User: The target is eL38, a protein of the eukaryotic large ribosomal subunit, and the binder is an antibody Fv.

Target sequence: MMHPQKFVQSRPFSPLARGTWSSRTSNKMPRKIEEIKDFLLTARRKDAKSVKIKKNKDNVKFKVRCSRYLYTLVITDKEKAEKLKQSLPPGLAVKELK

Starting design: VH: QVQLQESGPGLVKPSETLSLTCTVSGFSLTSYPDHWVRQAPGKGLEWLGVINSGGNTDYNTPFTSRLTISVDTSKNQFSLKLSSVTAADTAVYYCARERTPAIAHWGQGTLVTVSS VL: EIVLTQSPDFQSVTPKEKVTITCRASQSIDIVLHWYQQKPDQSPKLLIKHASILQSGIPSRFSGSGSGTDFTLTINSLEAEDAATYYCQQSYSEIWTFGQGTKLEIK

Folding the sequences together gives this model.
């Protein structure tokens, strides 16, 4: 059952359009994970579909897509980020972004 | 430390709108989703909904027609409006801050009584 | 909607005994189940997240286990201060739900 109070701005403009269900609205509420342990547990879920890794100047961002949400972990320690990358579930699709 | 403080009228008349504000200190609203949870006297916890700093919300199904949660990031506040209240809406209302995957910080709660 | 059903609703317990509280979900929620303690006239407090991860500052006599639909909160050697109501809660779906609560009293 989808969340009935989700509001989608891309539909015809109307307050009554709130009754329409949208999985895209669910994707717009990102969830920030703060601990590596919690990220690994999330990545091991059966509904985890993929992980994206982006190395930025000051940090590395890991994002795991599950059925409903995108979970993000930001790591500033590059050694810990590399260890996390190596600890991801072996069957999980991993994409490193440029 | 993160602190959440509920504020608003403790007495609301039937058919009117219950309105509460939560002021968050210690961290900016831009970092975390924030929730409203209520508890009727002698009853269990009931999740009402969540909002993030971008204004995206999810509401519990029974409340979709009556509940609005909004955020004012400049004041580090988020709010609850529940329209058309009845005695069944009498409860302690908690604001709460998520540290994903769970709620890590709770306000002290404020009792709202719906009575003539 | 994911319904969480706790057992028992109420339990009167002697100090130092082991207490087990269960939470059953109406569908699989993987490990995305959390436990809260609420003492009389207080706000809830997070005890355990992700079924088994004990939170900082929570006594080691508390533990949690389970996955899928069946979850357990255990208190080894109950203390008088543990008299409270305990709630399970899932954040697997976009609509969060709590169990109905389990009230523990001291004999």
């Amino acid at each position: 059952m989808m969340h009935p109070q989700k509001f989608v701005q891309s539909r015809p403009f109307s307050p009554l359009a709130r009754g329409t269900w949208s999985s895209r609205t669910s994707n717009k509420m990102p969830r920030k994970i703060e601990e590596i342990k919690d990220f690994l547990l999330t990545a091991r879920r059966k509904d985890a579909k993929s992980v994206k890794i982006k190395k930025n100047k000051d940090n590395v961002k890991f994002k795991v897509r599950c059925s409903r949400y995108l979970y993000t972990l930001v790591i500033t320690d590059k050694e810990k980020a590399e260890k996390l990358k190596q600890s991801l579930p072996p069957g999980l699709a991993v994409k490193e972004l440029k | 430390q993160v602190q959440l403080q509920e504020s608003g009228p403790g007495l609301v008349k039937p058919s009117e709108t219950l309105s509460l504000t939560c002021t968050v200190s210690g961290f900016s609203l831009t970092s975390y989703p924030d929730h409203w949870v209520r508890q009727a006297p002698g009853k269990g916890l009931e999740w009402l909904g969540v909002i993030n700093s971008g204004g995206n919300t999810d509401y519990n199904t029974p409340f979709t027609s009556r509940l609005t949660i909004s955020v004012d990031t400049s004041k580090n506040q988020f709010s609850l409006k529940l329209s058309s209240v009845t005695a069944a809406d009498t409860a302690v209302y908690y604001c709460a801050r998520e540290r994903t995957p769970a709620i890590a910080h709770w306000g002290q709660g404020t009792l709202v009584t719906v009575s003539s | 909607e994911i319904v969480l059903t706790q057992s028992p609703d109420f339990q009167s317990v002697t100090p130092k005994e082991k207490v087990t509280i269960t939470c059953r979900a109406s569908q699989s929620i993987d490990i995305v189940l959390h436990w809260y303690q609420q003492k009389p006239d207080q706000s809830p407090k997070l005890l355990i997240k992700h079924a088994s991860i004990l939170q900082s500052g929570i006594p080691s006599r508390f533990s949690g286990s389970g996955s899928g639909t069946d979850f357990t909160l255990t208190i080894n050697s109950l203390e008088a201060e543990d008299a409270a109501t305990y709630y399970c809660q899932q954040s697997y779906s976009e609509i969060w739900t709590f169990g109905q609560g389990t009230k523990l009293e001291i004999k």

What does the binding site look like?

Advisor: It is highly charged. An acidic patch of E34, E35 and D38 lies among basic residues such as R31, K37, R45 and R68, while M29, L41, Y69 and Y71 offer surfaces to pack against. All structures and binding effects here come from computation, not measurement.

Target residues carry no prefix, while H: and L: mark the binder's heavy and light chains, each numbered sequentially. Every mutant is built on and compared with the best design so far, called the working design.

User: Would H:L29E with H:Y32S strengthen the binder's grip on the target?

Advisor: Yes, the pair is predicted to strengthen binding, and this mutant becomes the working design. In CDR-H1, H:Y32 hydrogen-bonds to E34 and rests against it, whereas serine hardly reaches it. H:L29 has no lasting contact, but its replacement meets E34. The binder shifts, giving H:R99 a salt bridge to E35 and costing H:E98 its packing against R31. The extra bridge may help, but neither mutation can be credited alone.

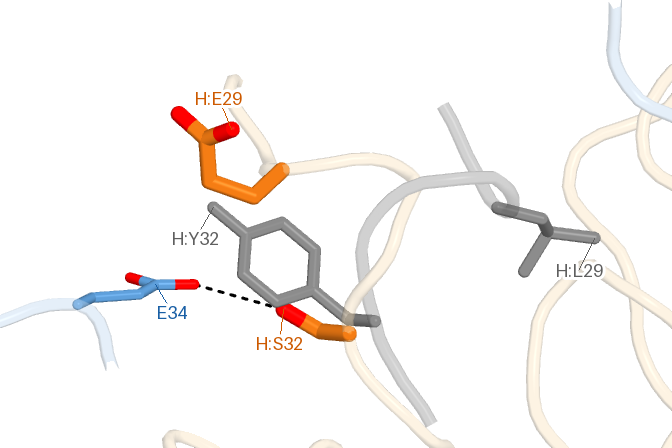
H:Y32S and H:L29E near target E34, with old side chains in gray, new ones in orange and target residues in blue. Throughout, dashed lines are the polar contacts of just the one model drawn; the text goes by what most predictions agree on, which may be fewer bonds.

User: Is binding impaired by L:Y92E?

Advisor: Yes, predicted binding is impaired, so L:Y92 stays. This CDR-L3 tyrosine lies against R45 and R68. In a shifted pose, glutamate makes a salt bridge and a backbone hydrogen bond to R68, but it gives up the packing and sits near D47. Repulsion from that aspartate may outweigh the new bonds.

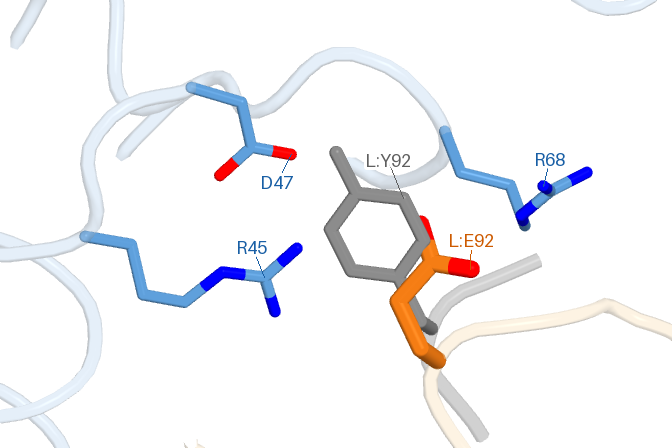
L:Y92E with target R45, D47 and R68.

User: Suppose someone swaps in H:S31L and H:R99E. Would that be an upgrade for binding?

Advisor: No, a predicted downgrade, and neither is kept. H:R99 in CDR-H3 forms salt bridges with E34 and E35, while glutamate holds no contact. In CDR-H1, leucine loses the serine's faint touch on K32. As the binder moves, H:E29 leaves E34 and L:E94 leaves Y69, though H:E98 regains its packing on R31. Reversing a charge beside the acidic patch is the likelier cause, although the two mutations are not separated.

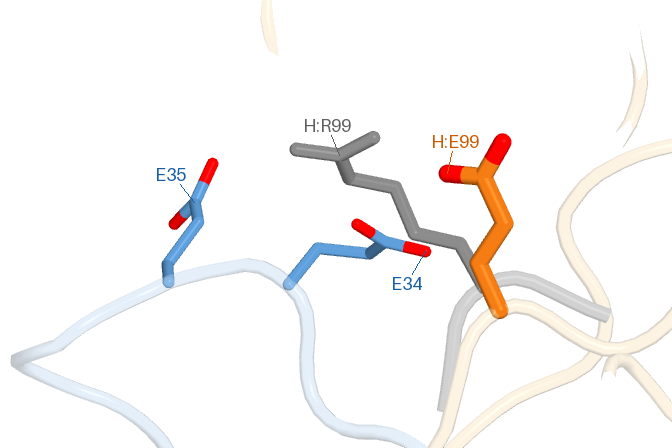
H:R99E with target E34 and E35.

User: Does H:E29R weaken binding?

Advisor: No, computed binding looks unaffected, and the working design keeps H:E29. The glutamate rests on E34, whereas arginine finds no stable partner, and the altered pose takes L:E94 off Y69. Tolerating a full charge reversal suggests that this side chain contributes little directly.

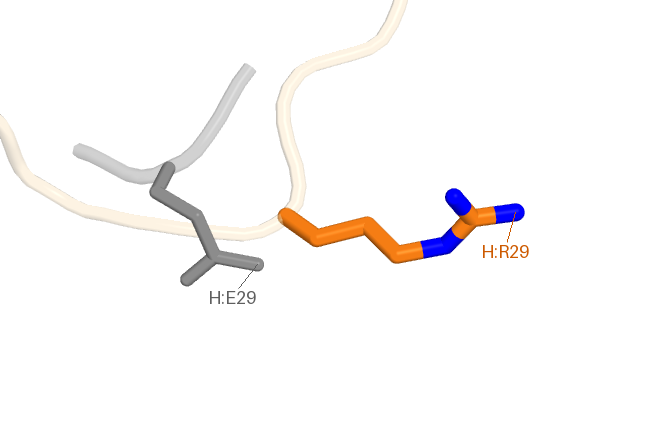
H:E29R, with the old binder laid onto the new pose and no target residue near enough to draw.

User: Is L:K49R an upgrade over the working design?

Advisor: Yes, it is a predicted upgrade and is carried forward. At this framework position, both lysine and arginine bridge to E35 and D38 and lean on D38. The pose adjusts so that H:E98 packs against R31 again, while H:E29 loses its packing on E34 and L:I31 eases away from L41. Arginine's broader charged group may suit the two carboxylates better, though its partners are unchanged.

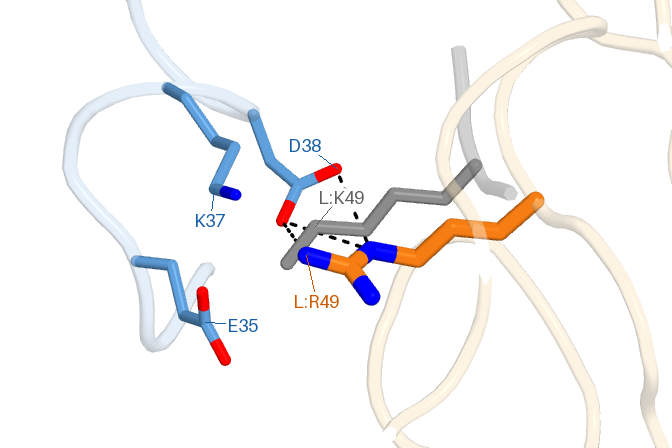
L:K49R with target E35, K37 and D38.

User: Would L:R49N with L:E94G tighten the grip?

Advisor: No, the modelled grip is far weaker, and both are discarded. Asparagine offers a hydrogen bond to D38 in place of arginine's salt bridges to E35 and D38. In CDR-L3, glycine loses the salt bridge and packing that L:E94 now has with R68. H:R99 also loses its bridge to E35, although L:I31 returns to L41. Removing charge pairs in two parts of the site plausibly explains the large drop.

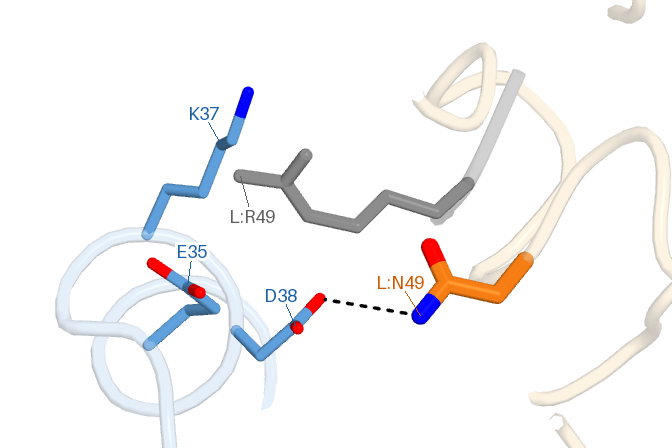
L:R49N with target E35, K37 and D38.

User: Is binding impaired by H:T100N together with L:V32M?

Advisor: Yes, severely in the prediction, so neither is adopted. H:T100 in CDR-H3 sits against R31 and Y71 and hydrogen-bonds to the K32 backbone, while asparagine only packs against K32 and I33. In CDR-L1, methionine contacts R45 as valine does. Elsewhere, H:N56 lets go of K28. Either larger side chain could fit poorly, and this mutant cannot say which.

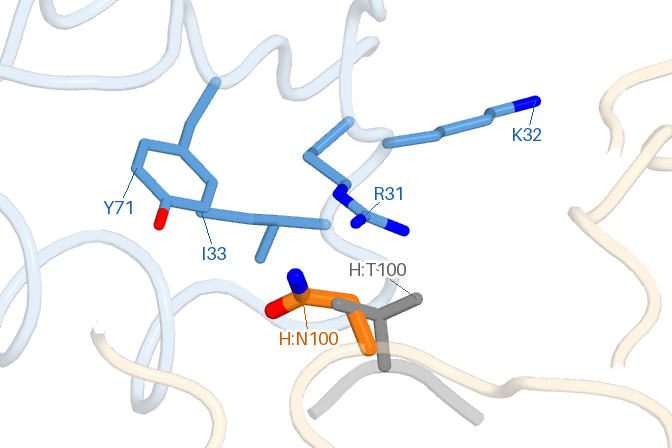
H:T100N with target R31, K32, I33 and Y71.

User: Suppose H:S32H goes in. Would that improve binding?

Advisor: No, the prediction is more of a wash, and H:S32 remains. Serine has no persistent contact, whereas histidine reaches E34 and hydrogen-bonds to it, much like the original tyrosine. The new bond may only repay the cost of taking polar groups out of water.

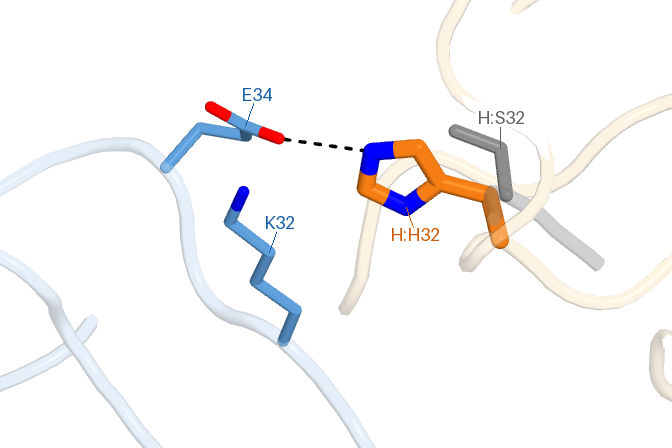
H:S32H with target K32 and E34.

User: Does combining L:V32I and L:E94K weaken binding?

Advisor: Yes, it is predicted to weaken it greatly, and the working design stands. Isoleucine keeps valine's contact with R45, and L:I31 settles onto L41. Lysine, however, loses glutamate's salt bridge to R68 and merely grazes R68 and Y69. Both mutants lacking L:E94 fare badly, which suggests that an acid suits this spot. Yet both mutants that enlarge L:V32 also fare badly, so the blame remains unresolved.

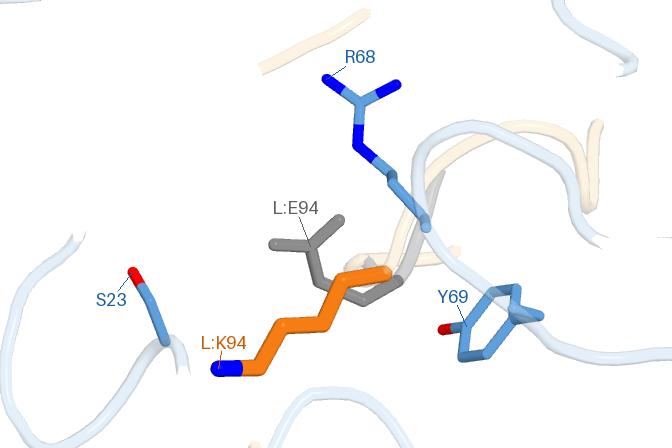
L:E94K with target S23, R68 and Y69.

User: Is H:R99K a step up from the working design?

Advisor: No, it is a sideways move in predicted binding, so H:R99 stays. Lysine reproduces the packing against E34 and the salt bridge to E35, while a shift brings L:I31 against L41. Positive charge seems to matter more here than the shape of the group carrying it.

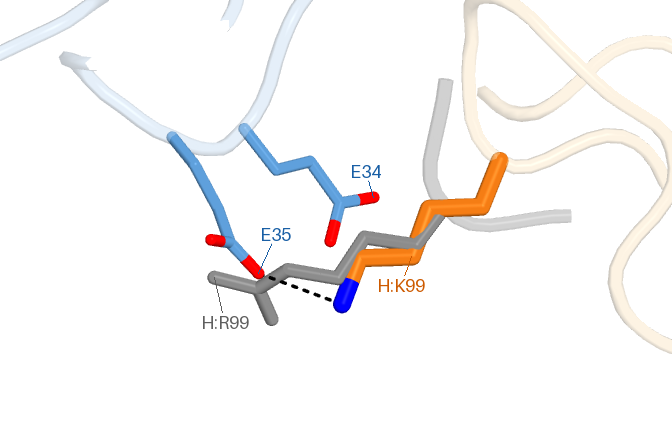
H:R99K with target E34 and E35.

User: Would H:D58L strengthen the binder's hold?

Advisor: No, it weakens the computed hold and is dropped. This CDR-H2 aspartate only brushes M29 and Y69, while leucine packs against M29 in a shifted pose. An added hydrophobic contact would ordinarily seem helpful, so the contacts do not explain the loss.

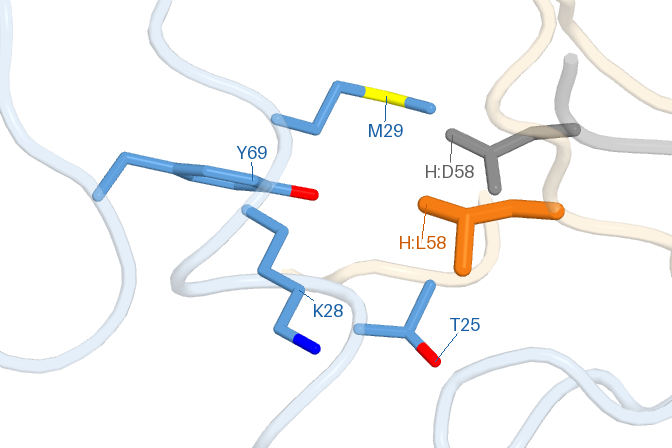
H:D58L with target T25, K28, M29 and Y69.

User: Is binding impaired by H:T100P?

Advisor: No, it is predicted to be preserved, though with no gain H:T100 is retained. Proline lies against R31 and K32, giving up Y71 and the hydrogen bond to the K32 backbone, while H:R99 gains a bridge to E34. That hydrogen bond therefore looks replaceable, and its loss alone is an unlikely explanation for the earlier mutant containing H:T100N.

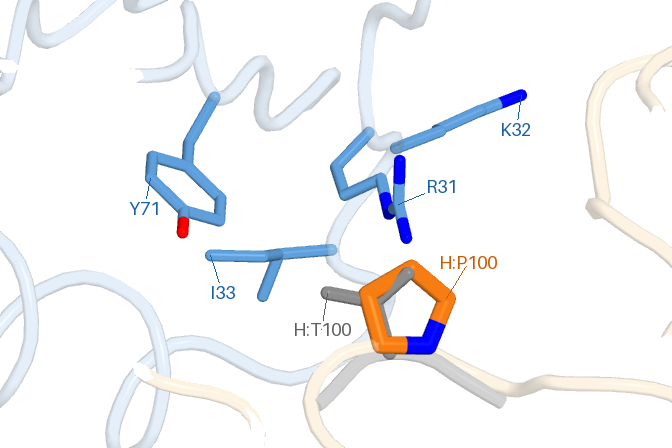
H:T100P with target R31, K32, I33 and Y71.

User: Suppose someone introduces L:I31E. Would that be an upgrade?

Advisor: Yes, an upgrade in modelled binding, and it joins the working design. Isoleucine at this CDR-L1 position scarcely reaches L41, whereas glutamate rests against it. The binder resettles: H:D58 hydrogen-bonds to Y69, H:P101 meets D38, and L:Y92 gains a backbone hydrogen bond to R45, although L:R49 loses its bridge to E35. Since the glutamate forms no salt bridge itself, the benefit may come from this wider rearrangement.

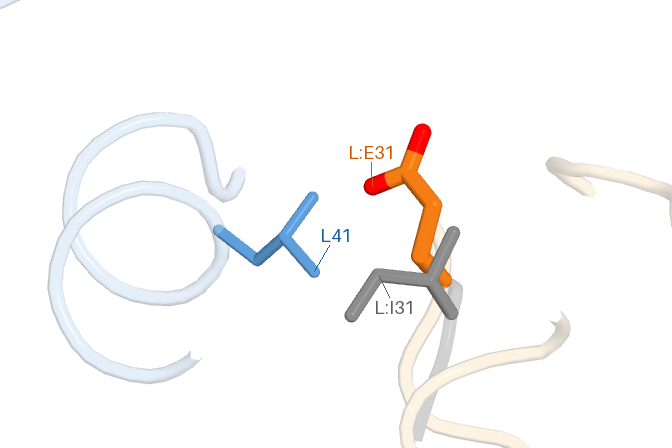
L:I31E with target L41.

User: Does H:N56V weaken binding?

Advisor: No, predicted binding looks about the same, and H:N56 stays. The CDR-H2 asparagine lies against K28 and hydrogen-bonds to its backbone. Valine's side chain cannot make that bond, but with a change of pose it contacts M29. One interaction appears to compensate for the other.

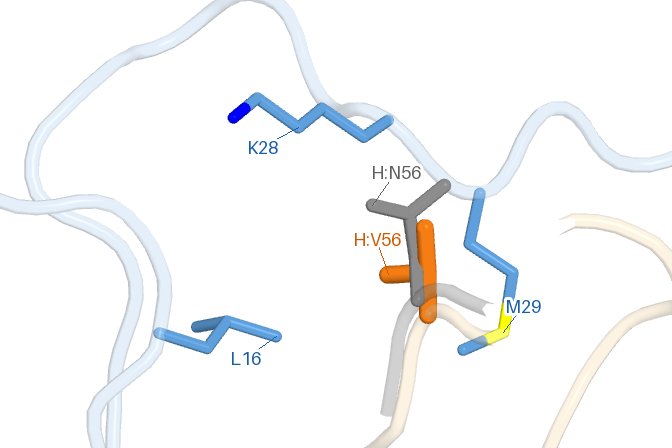
H:N56V with target L16, K28 and M29.

User: Is L:Y92Q an upgrade over the working design?

Advisor: No, it computes as a sideways move and is not kept. The pose shifts, and glutamine loses tyrosine's packing against R45 while retaining the backbone hydrogen bond to it. The ring thus seems dispensable. This supports charge as the trouble with the similarly sized L:Y92E, though that mutant comes from an earlier working design.

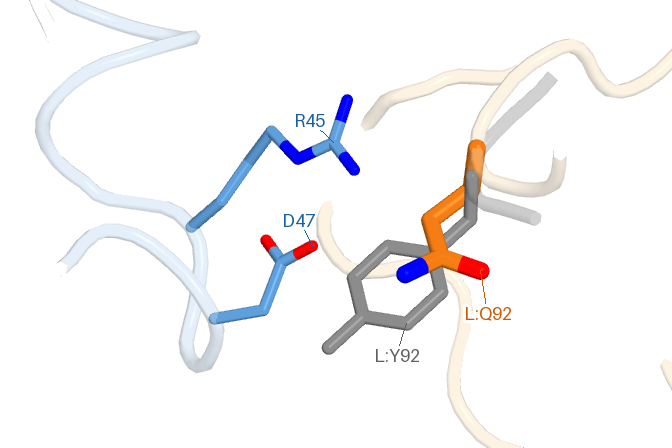
L:Y92Q with target R45 and D47.

User: Would H:P101N strengthen the grip on the target?

Advisor: No, the predicted grip weakens sharply, so H:P101 remains. Proline sits against D38, while asparagine only skims R31, K32, R45 and Y71. Its CDR-H3 neighbours change partners too: H:R99 bridges to E34 instead of E35, and H:T100 leaves Y71 and picks up D38 and the E34 backbone. Proline's restricted backbone may be holding the loop in a shape that fits the site.

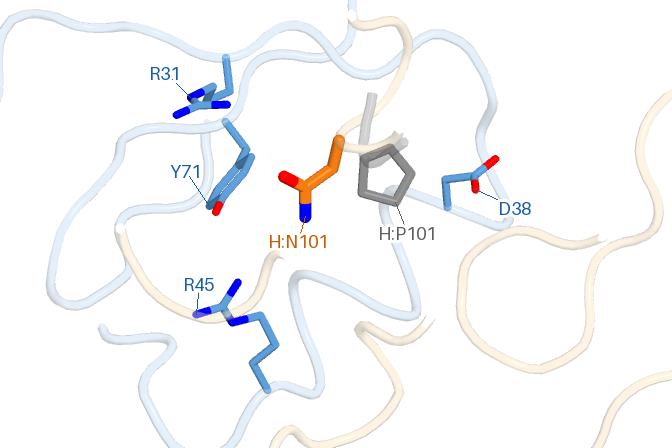
H:P101N with target R31, D38, R45 and Y71.

User: Is binding impaired by L:I53E?

Advisor: Yes, it is expected to be heavily impaired, and L:I53 is kept. This CDR-L2 isoleucine lies against K37. Glutamate keeps that contact and adds a salt bridge, but it also comes close to E35 and D38. The shifted binder loses packing at E34, D38 and L41 while gaining some at M29 and D47. Repulsion from the acidic patch probably outweighs the attraction to K37.

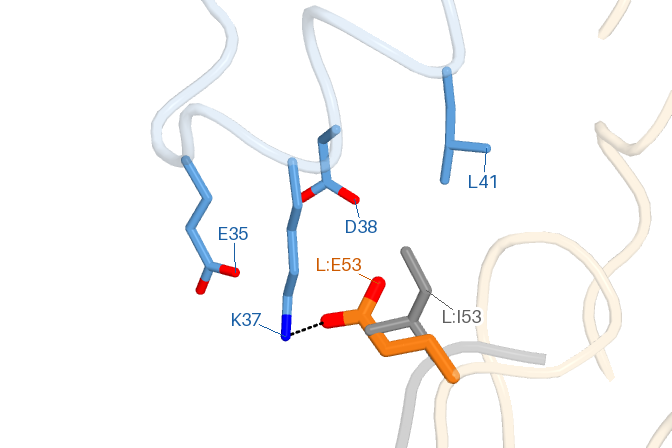
L:I53E with target E35, K37, D38 and L41.

User: Suppose L:S28D is swapped in. Would binding improve?

Advisor: No, it is predicted to be a wash, and L:S28 stays. The CDR-L1 serine makes only glancing contact with K46, while aspartate packs against it and forms a salt bridge. A charge pair at the edge of an interface often adds little, perhaps because water competes for both partners.

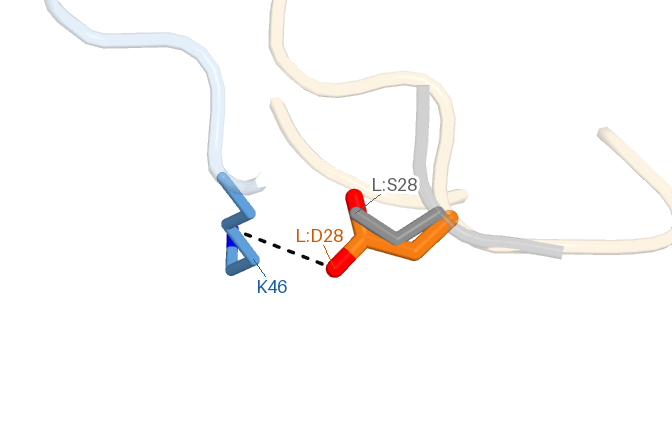
L:S28D with target K46.

User: Which design comes out best overall?

Advisor: The one carrying H:L29E, H:Y32S, L:K49R and L:I31E. It is predicted to bind far better than the starting design, and its interface is modelled with confidence.

Its sequence is: VH: QVQLQESGPGLVKPSETLSLTCTVSGFSETSSPDHWVRQAPGKGLEWLGVINSGGNTDYNTPFTSRLTISVDTSKNQFSLKLSSVTAADTAVYYCARERTPAIAHWGQGTLVTVSS VL: EIVLTQSPDFQSVTPKEKVTITCRASQSIDEVLHWYQQKPDQSPKLLIRHASILQSGIPSRFSGSGSGTDFTLTINSLEAEDAATYYCQQSYSEIWTFGQGTKLEIK

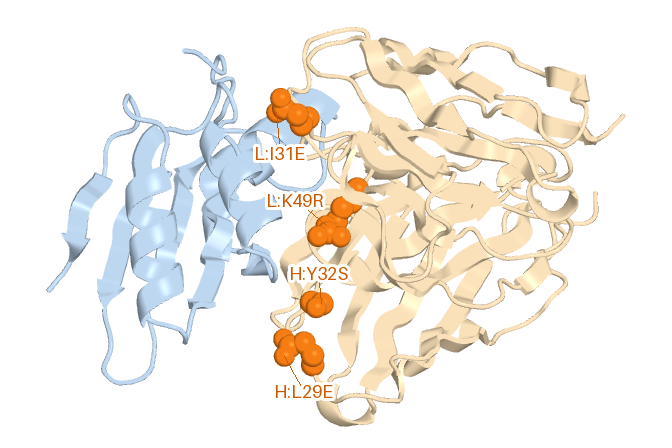
The whole final complex, with the target in pale blue, the binder in pale orange and the side chains that differ from the start as orange spheres.

User: What does this target want from a binder?

Advisor: The predictions favor positive side chains facing the acidic patch: arginine or lysine at H:99 by E34 and E35, and preferably arginine at L:49 by D38, which L:H50 also hydrogen-bonds. In CDR-H3, they favor keeping H:E98 paired with R31, a compact threonine or proline at H:100, and proline at H:101.

Around that core, the favored design has L:E31 against L41, the small L:V32 against R45, the nonpolar L:I53 against K37, H:D58 bonded to Y69, and L:E94 beside R68 and Y69. The case for L:V32 and L:E94 rests only on double mutants. Positions H:29, H:32, H:56 and L:28 look more forgiving, and L:92 accepts neutral glutamine.

The predictions argue against stripping the positive charges that face the acidic patch, loosening CDR-H3 at H:101, or placing an acid at L:53 or L:92, where it reaches a basic partner only by approaching the target's own acids. On a surface with such mixed charges, they favor a side chain that suits all its neighbours over one that simply adds a salt bridge.